Target, an outer membrane beta-barrel protein from Campylobacterota: MKKRLLSTTAILLLASATLSAEDTQVRVGMTSISGTMNLEDASGYTTPDYDMSGSGFEVSIVGGVDKNEGFDFRPVLTLQSNKTTYNSTVDASDIMLLGEFEFAYNINEYISPFVGFYGGVGSTNIPDWDESGCVTADLGLLVGISGAISEDFGYYGKYTVGSKIYNIADDTIGVRTNPSTIKVGISYTF

Starting nanobody, numbered sequentially along its chain: QVQLVESGGGVVQTGDSLMLSCTVSGHISRASTMGWFRQTPRKQREFVAAILLIVNDPIYGNSVKGRFTVSRDNAKNMVYLRMNSLKPEDTAVYFCAVDDRSLSKQDDEEAYNYWGQGTQVTVSS

Here is the predicted structure of the unmutated complex.
Amino acid sequence: MKKRLLSTTAILLLASATLSAEDTQVRVGMTSISGTMNLEDASGYTTPDYDMSGSGFEVSIVGGVDKNEGFDFRPVLTLQSNKTTYNSTVDASDIMLLGEFEFAYNINEYISPFVGFYGGVGSTNIPDWDESGCVTADLGLLVGISGAISEDFGYYGKYTVGSKIYNIADDTIGVRTNPSTIKVGISYTF
Amino acid sequence: QVQLVESGGGVVQTGDSLMLSCTVSGHISRASTMGWFRQTPRKQREFVAAILLIVNDPIYGNSVKGRFTVSRDNAKNMVYLRMNSLKPEDTAVYFCAVDDRSLSKQDDEEAYNYWGQGTQVTVSS
Repeated sequence: MKKRLLSTTAILLLASATLSAEDTQVRVGMTSISGTMNLEDASGYTTPDYDMSGSGFEVSIVGGVDKNEGFDFRPVLTLQSNKTTYNSTVDASDIMLLGEFEFAYNINEYISPFVGFYGGVGSTNIPDWDESGCVTADLGLLVGISGAISEDFGYYGKYTVGSKIYNIADDTIGVRTNPSTIKVGISYTF
Repeated sequence: QVQLVESGGGVVQTGDSLMLSCTVSGHISRASTMGWFRQTPRKQREFVAAILLIVNDPIYGNSVKGRFTVSRDNAKNMVYLRMNSLKPEDTAVYFCAVDDRSLSKQDDEEAYNYWGQGTQVTVSS
């Protein structure tokens, strides 16, 4: 009786602790953004592409982190804040909530290349246009690397290409950006 | 409801510089384009320059490229045309115009739906 109850409880506690200990990583990183922006009016005309650049930071929670060699699937939830400039004259800022998936291969504990995709929603402000709270969508592909620096701390680098859209002027003008983003940062694994 | 008033015209000499201003009263769309056109007595209006206000993107006619600059002062709701290296063939009535609905056809006068009264620029030999 006592032996069987202890064994079952120990298995459940071990599984819970193992799952909790191995599944969670937090990341903090900086972003560097380049790309293009264009506008579409109600008649369907699109402007030429204007240059876009910017920077920002992000915080992520990463699940499914496995340090063993081999394939590793990592769901990621990211809160990202950026400041961008269009045509060197118009400043914009955004806050984005991104869902991401990383399909990684752990070569060893120090280097894990990955590919994946992301999507999310957020809000954009453009003071020069008197626009705030513009609902914004972003969708794209990612590639990167991650790995350990020490027992608890690691690094990540990520490159994304995406399509990011919102409307202005009472939904009569569409804004589309095509960001290419470099992200670098540090991680902590629980 | 949109009214446009040009100012800054006058008589100058060949090689001089002059700056025209266009004051906008009333509300215009963020998608607006502001253009400058000019007309001599026997001809239809010629496109001079335009600026897409939302991104401050200028475009110039071939006869003025490199000599004229269009710019905007957001704080004062004004658009400027700075004309350098003026020639006698620049003598014309200069009109400010607004296209408040389109991001295209900046050099086509038929796209513009609000017009100022014009200001005379005369360049002497």

The target site combines strand residues, including L39, Y50, T89 and I173, with loop residues D41, Y45, N87 and E131 and a helical turn carrying D128 and W129. The nanobody reaches it with CDR1 (R30, A31), CDR2 (I54, V55, D57) and CDR3 (L103, S104). All structures and binding effects here are computed and would need confirming by experiment.

Each mutant is built on and compared with the template, the best design so far. Mutations always refer to the nanobody.

## Mutant 1: V55A

Relative to the template, V55A is predicted to disfavor complex formation. In CDR2, V55 rests against target Y50, and its backbone hydrogen-bonds to target N87 and T89. The alanine mutant has no reliable docked position. Valine's two methyl groups may supply packing that holds those backbone bonds in place.

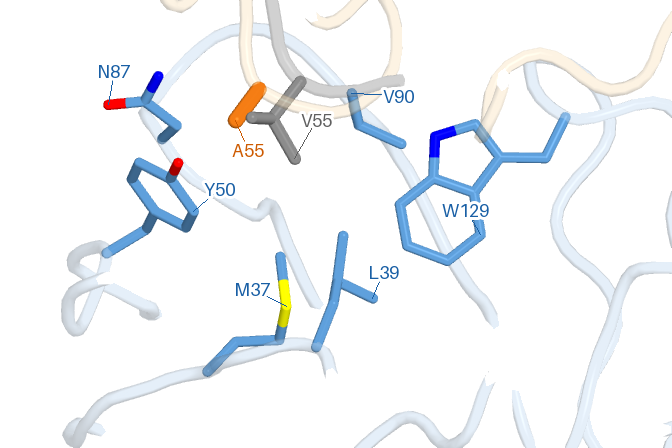
V55A, with the old side chain gray, the new one orange and target residues, including Y50 and N87, blue. Each close-up shows one of several predicted models, with close polar atoms joined by dashes; the text follows the consensus of the predictions, so the two can differ.

## Mutant 2: R30Q

In our computational screen, R30Q leaves predicted binding about unchanged. R30 in CDR1 lies against target W129, hydrogen-bonds to its backbone and forms a salt bridge with target E131. Glutamine keeps both W129 interactions and loses the bridge, suggesting that the charge pair contributes little.

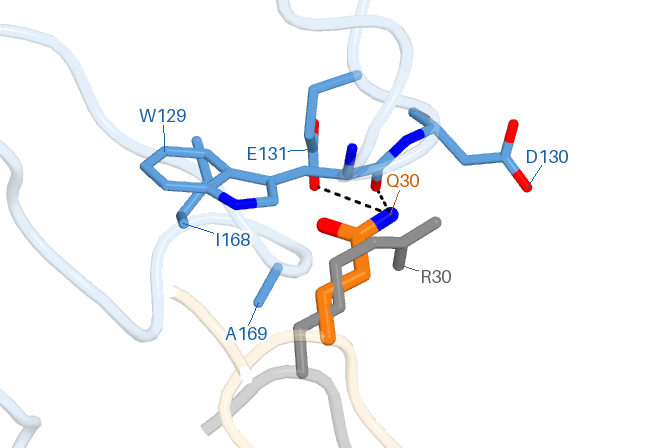
R30Q beside target W129 and E131.

## Mutant 3: R30I, N56D, L103I

The R30I/N56D/L103I variant is expected to bind about as well as the template. I30 keeps only the packing on target W129. In CDR2, N56 grazes target N87 and T89, whereas D56 makes no lasting contact. In CDR3, I103 retains target L39, D41 and Y45, including the backbone bond to D41, but trades E40 and T47 for I173. The combination is tolerated, though individual effects could cancel.

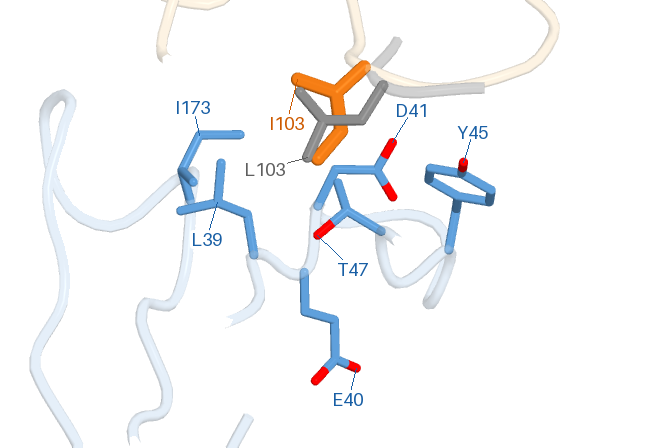
L103I among target L39, D41, Y45 and I173.

## Mutant 4: S104K

Compared with the template, S104K is predicted to favor complex formation. Serine and lysine both pack against target Y45 from CDR3. Lysine's methylene chain can lie along an aromatic ring, but the unchanged contacts do not explain the gain. S104K joins the template.

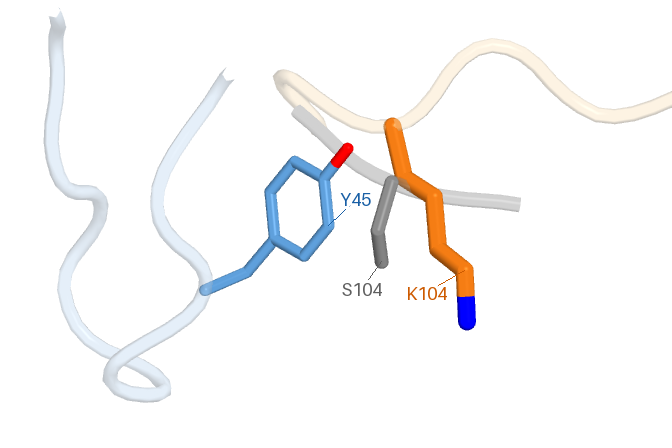
S104K next to target Y45.

## Mutant 5: R30F

Our screen predicts little change in binding for R30F. Phenylalanine keeps the packing on target W129 but cannot make arginine's hydrogen bond to that residue's backbone. Nanobody L103 also loses touch with target E40. The polar bond at position 30 appears dispensable.

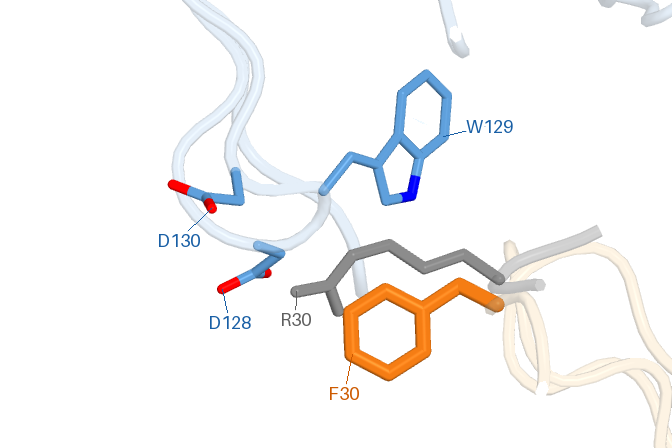
R30F near target D128, W129 and D130.

## Mutant 6: D57H

The D57H variant is modelled as a far worse binder than the template. D57 in CDR2 both packs against and hydrogen-bonds to target Y50, and with histidine no convincing complex emerges. A compact carboxylate is a good acceptor for a tyrosine hydroxyl, and the larger, mostly neutral ring probably cannot reproduce that geometry.

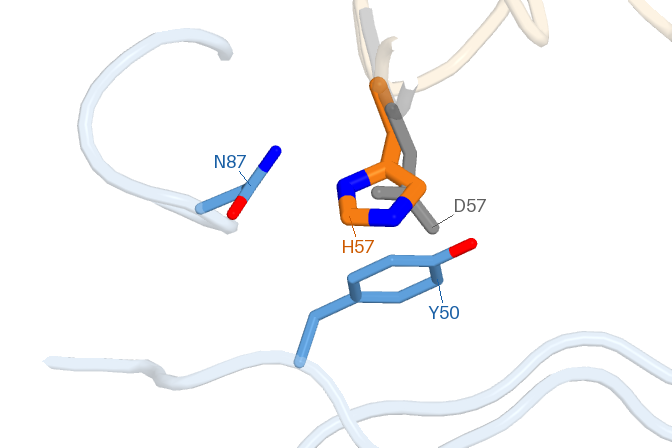
D57H with target Y50 and N87.

## Mutant 7: I54N

Relative to the template, I54N is expected to disfavor complex formation. I54 packs against target L39 and W129 and makes a backbone hydrogen bond to W129. Asparagine loses all of this, and its backbone bonds to target T89 instead. Nanobody R30 also loses its bond to W129. A polar amide seems poorly suited to this hydrophobic patch.

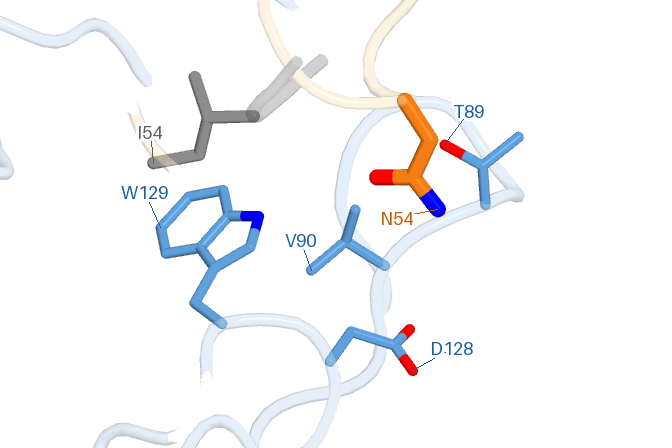
I54N near target T89 and W129, with the old binder laid onto the new pose.

## Mutant 8: L53P, I54L, D108N

In the screen, L53P, I54L and D108N together are predicted to strengthen binding. L54 preserves isoleucine's contacts with target L39 and W129. Positions 53 in CDR2 and 108 in CDR3 make no persistent target contact before or after.

Elsewhere, nanobody R72 in the framework gains a salt bridge to target D128, and nanobody N74 hydrogen-bonds to the same aspartate, while L103 loses target E40. A small adjustment in fit may bring the framework into play, but no single mutation can be credited. All three enter the template.

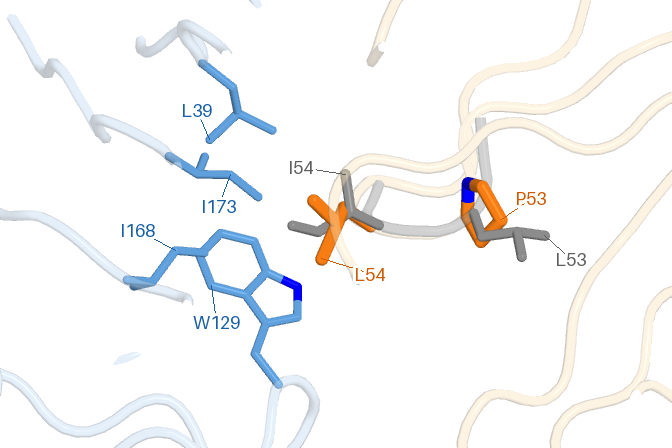
I54L and L53P, with target L39, W129, I168 and I173.

## Mutant 9: A31V, N56I, L103G

The A31V/N56I/L103G variant is predicted to be a much poorer binder than the template. Beforehand, A31 touches target I173, N56 touches target T89, and L103 spans target L39, D41, Y45, T47 and I173. The mutant cannot be placed with confidence. Removing leucine's broad packing is a plausible cause, but crowding at 31 or the change at 56 could also contribute.

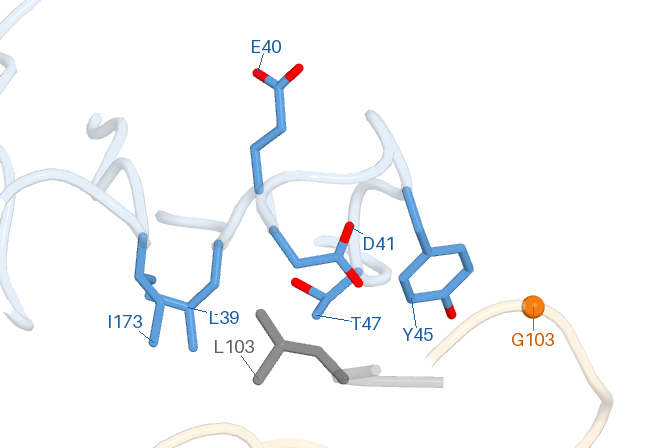
L103G laid onto the earlier design's pose, among target L39, D41, Y45, T47 and I173.

## Mutant 10: L54M, N56D, S102G

Against the template, L54M, N56D and S102G together strongly disfavor complex formation in the model. These positions had contacted target L39 and W129, T89, and D41, respectively, and no dependable binding pose remains. Glycine removes the hydroxyl of S102, a CDR3 residue that hydrogen-bonds to D41, while methionine is more flexible than leucine. N56D was tolerated in mutant 3, which points tentatively to the other two.

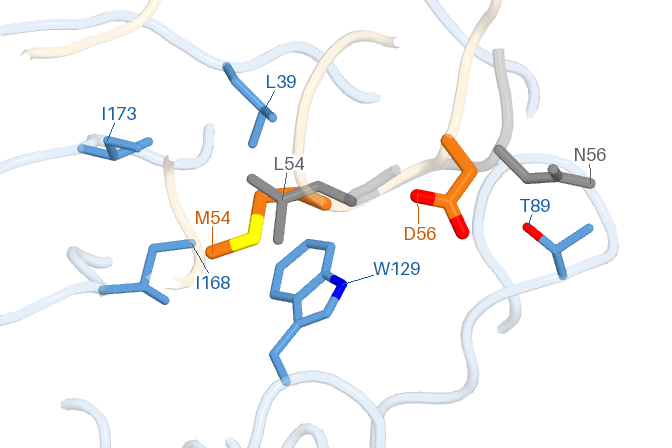
L54M and N56D near target L39, T89 and W129.

## Mutant 11: M34L

Our calculations predict essentially unchanged binding for M34L. Neither residue at this CDR1 position stays in contact with the target, consistent with a conservative hydrophobic swap having little effect.

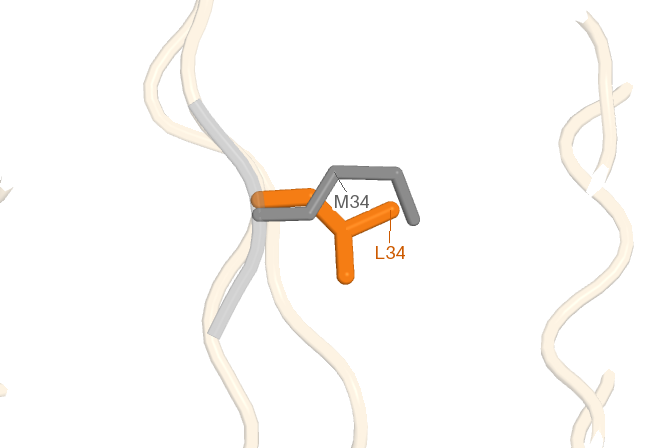
M34L, with no target residue close enough to be drawn.

## Mutant 12: R30M, Q106K

The R30M/Q106K variant is predicted to be a better binder than the template. In the current template, R30 forms a salt bridge with target E131 and touches target A169. Methionine gives up the bridge but packs against both W129 and A169, surfaces that suit a flexible nonpolar chain. Position 106 in CDR3 makes no steady contact either way, and nanobody N74 loses its bond to target D128.

The added packing may help, but earlier replacements at 30 also touched W129 without a gain, and Q106K could act indirectly. Both mutations are carried forward.

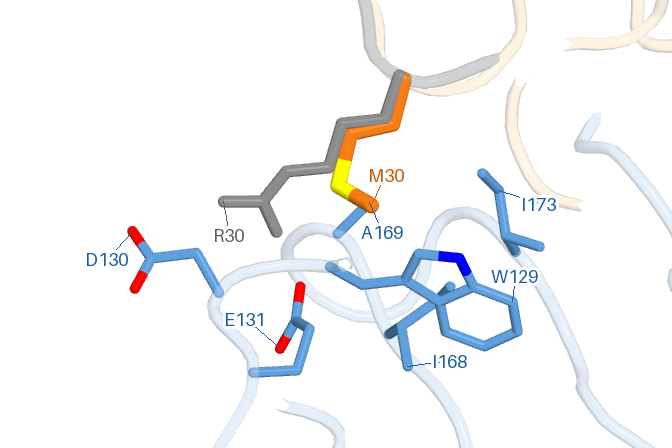
R30M beside target W129, E131 and A169.

## Mutant 13: L54V, S102R, L103F

Relative to the template, L54V, S102R and L103F are together expected to disfavor complex formation sharply. No trustworthy complex is obtained. Valine shortens the side chain that reached target L39 and W129, arginine replaces the small hydrogen-bonding partner of target D41, and phenylalanine adds bulk near target Y45. This mutant alone cannot separate their effects.

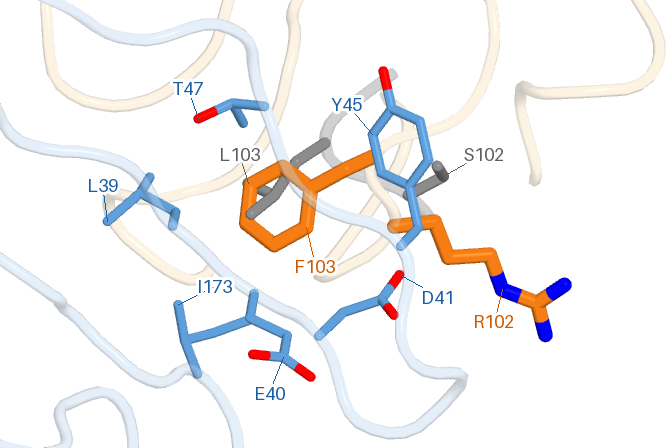
L103F and S102R near target L39, D41 and Y45.

## Mutant 14: K104D

In the screen, K104D leaves predicted binding about the same. Aspartate keeps the packing on target Y45 and adds a hydrogen bond to it, while nanobody N74 regains contact with target D128. Since reversing the charge is tolerated, positive charge is unlikely to be essential here. The extra contacts bring no clear gain, and K104 stays.

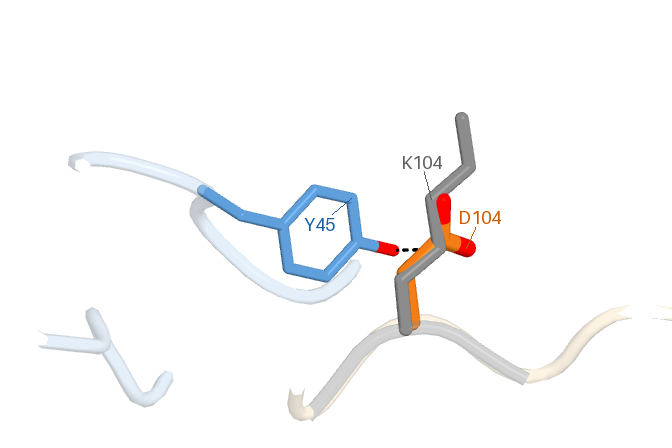
K104D next to target Y45.

## Mutant 15: L103F

The L103F variant is modelled as a worse binder than the template. Phenylalanine keeps all of leucine's partners and the backbone bond to target D41, and adds target E40. The contacts therefore do not explain the loss, although a rigid ring may fit less comfortably than a branched aliphatic chain. The drop is smaller than in mutant 13, suggesting that L54V, S102R or both added to that one.

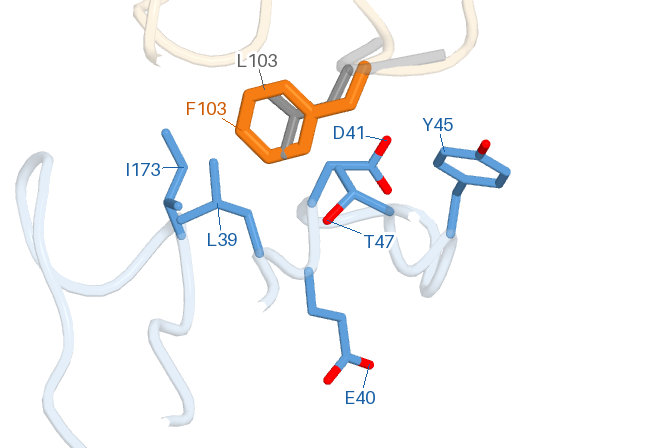
L103F among target L39, E40, D41, Y45, T47 and I173.

## Mutant 16: S102N

Compared with the template, S102N is predicted to disfavor complex formation strongly. Serine hydrogen-bonds to target D41, whereas asparagine holds no stable target contact. An amide can also donate hydrogen bonds, so size and geometry probably matter here. This agrees with the large losses in the combinations containing S102G and S102R.

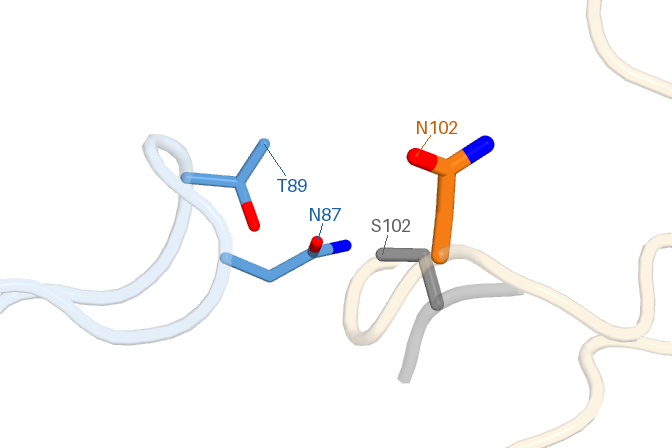
S102N with target N87 and T89, the old binder laid onto the new pose.

## What the target wants

The best design is mutant 12, carrying R30M, L53P, I54L, S104K, Q106K and D108N. It has a confidently modelled interface and is predicted to bind far better than the starting nanobody.

Final sequence: QVQLVESGGGVVQTGDSLMLSCTVSGHISMASTMGWFRQTPRKQREFVAAILPLVNDPIYGNSVKGRFTVSRDNAKNMVYLRMNSLKPEDTAVYFCAVDDRSLKKKDNEEAYNYWGQGTQVTVSS

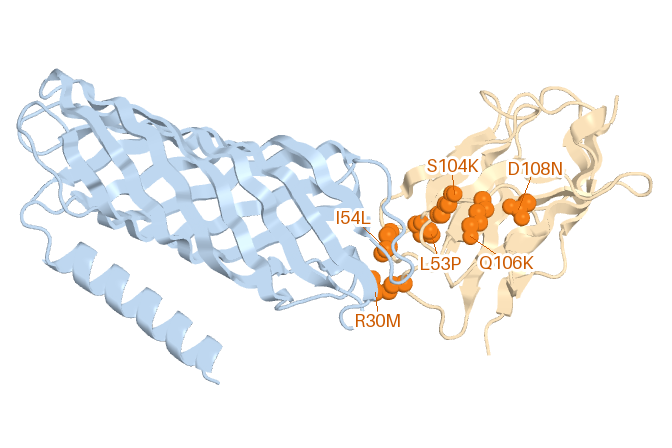
The final complex, with the target pale blue, the nanobody pale orange and side chains that differ from the start as orange spheres.

In CDR2, the predictions favor leucine or isoleucine at 54 against target L39 and W129, valine at 55 against target M37 and Y50, and aspartate at 57 to hydrogen-bond with Y50. In CDR3, they favor serine at 102 for target D41, and leucine at 103, or perhaps isoleucine, for the surface around target L39, Y45 and I173.

The remaining positions with several tested residues look more forgiving. Position 30 accepts varied side chains that can lie against target W129, and 104 accepts lysine or aspartate beside target Y45, with lysine preferred to serine. Framework R72 adds a salt bridge to target D128, though its contribution is untested.

The predictions argue against a polar amide at 54, shrinking 55, histidine at 57, replacing serine at 102 and an aromatic ring at 103. At these positions, a close fit appears to matter more than extra contacts.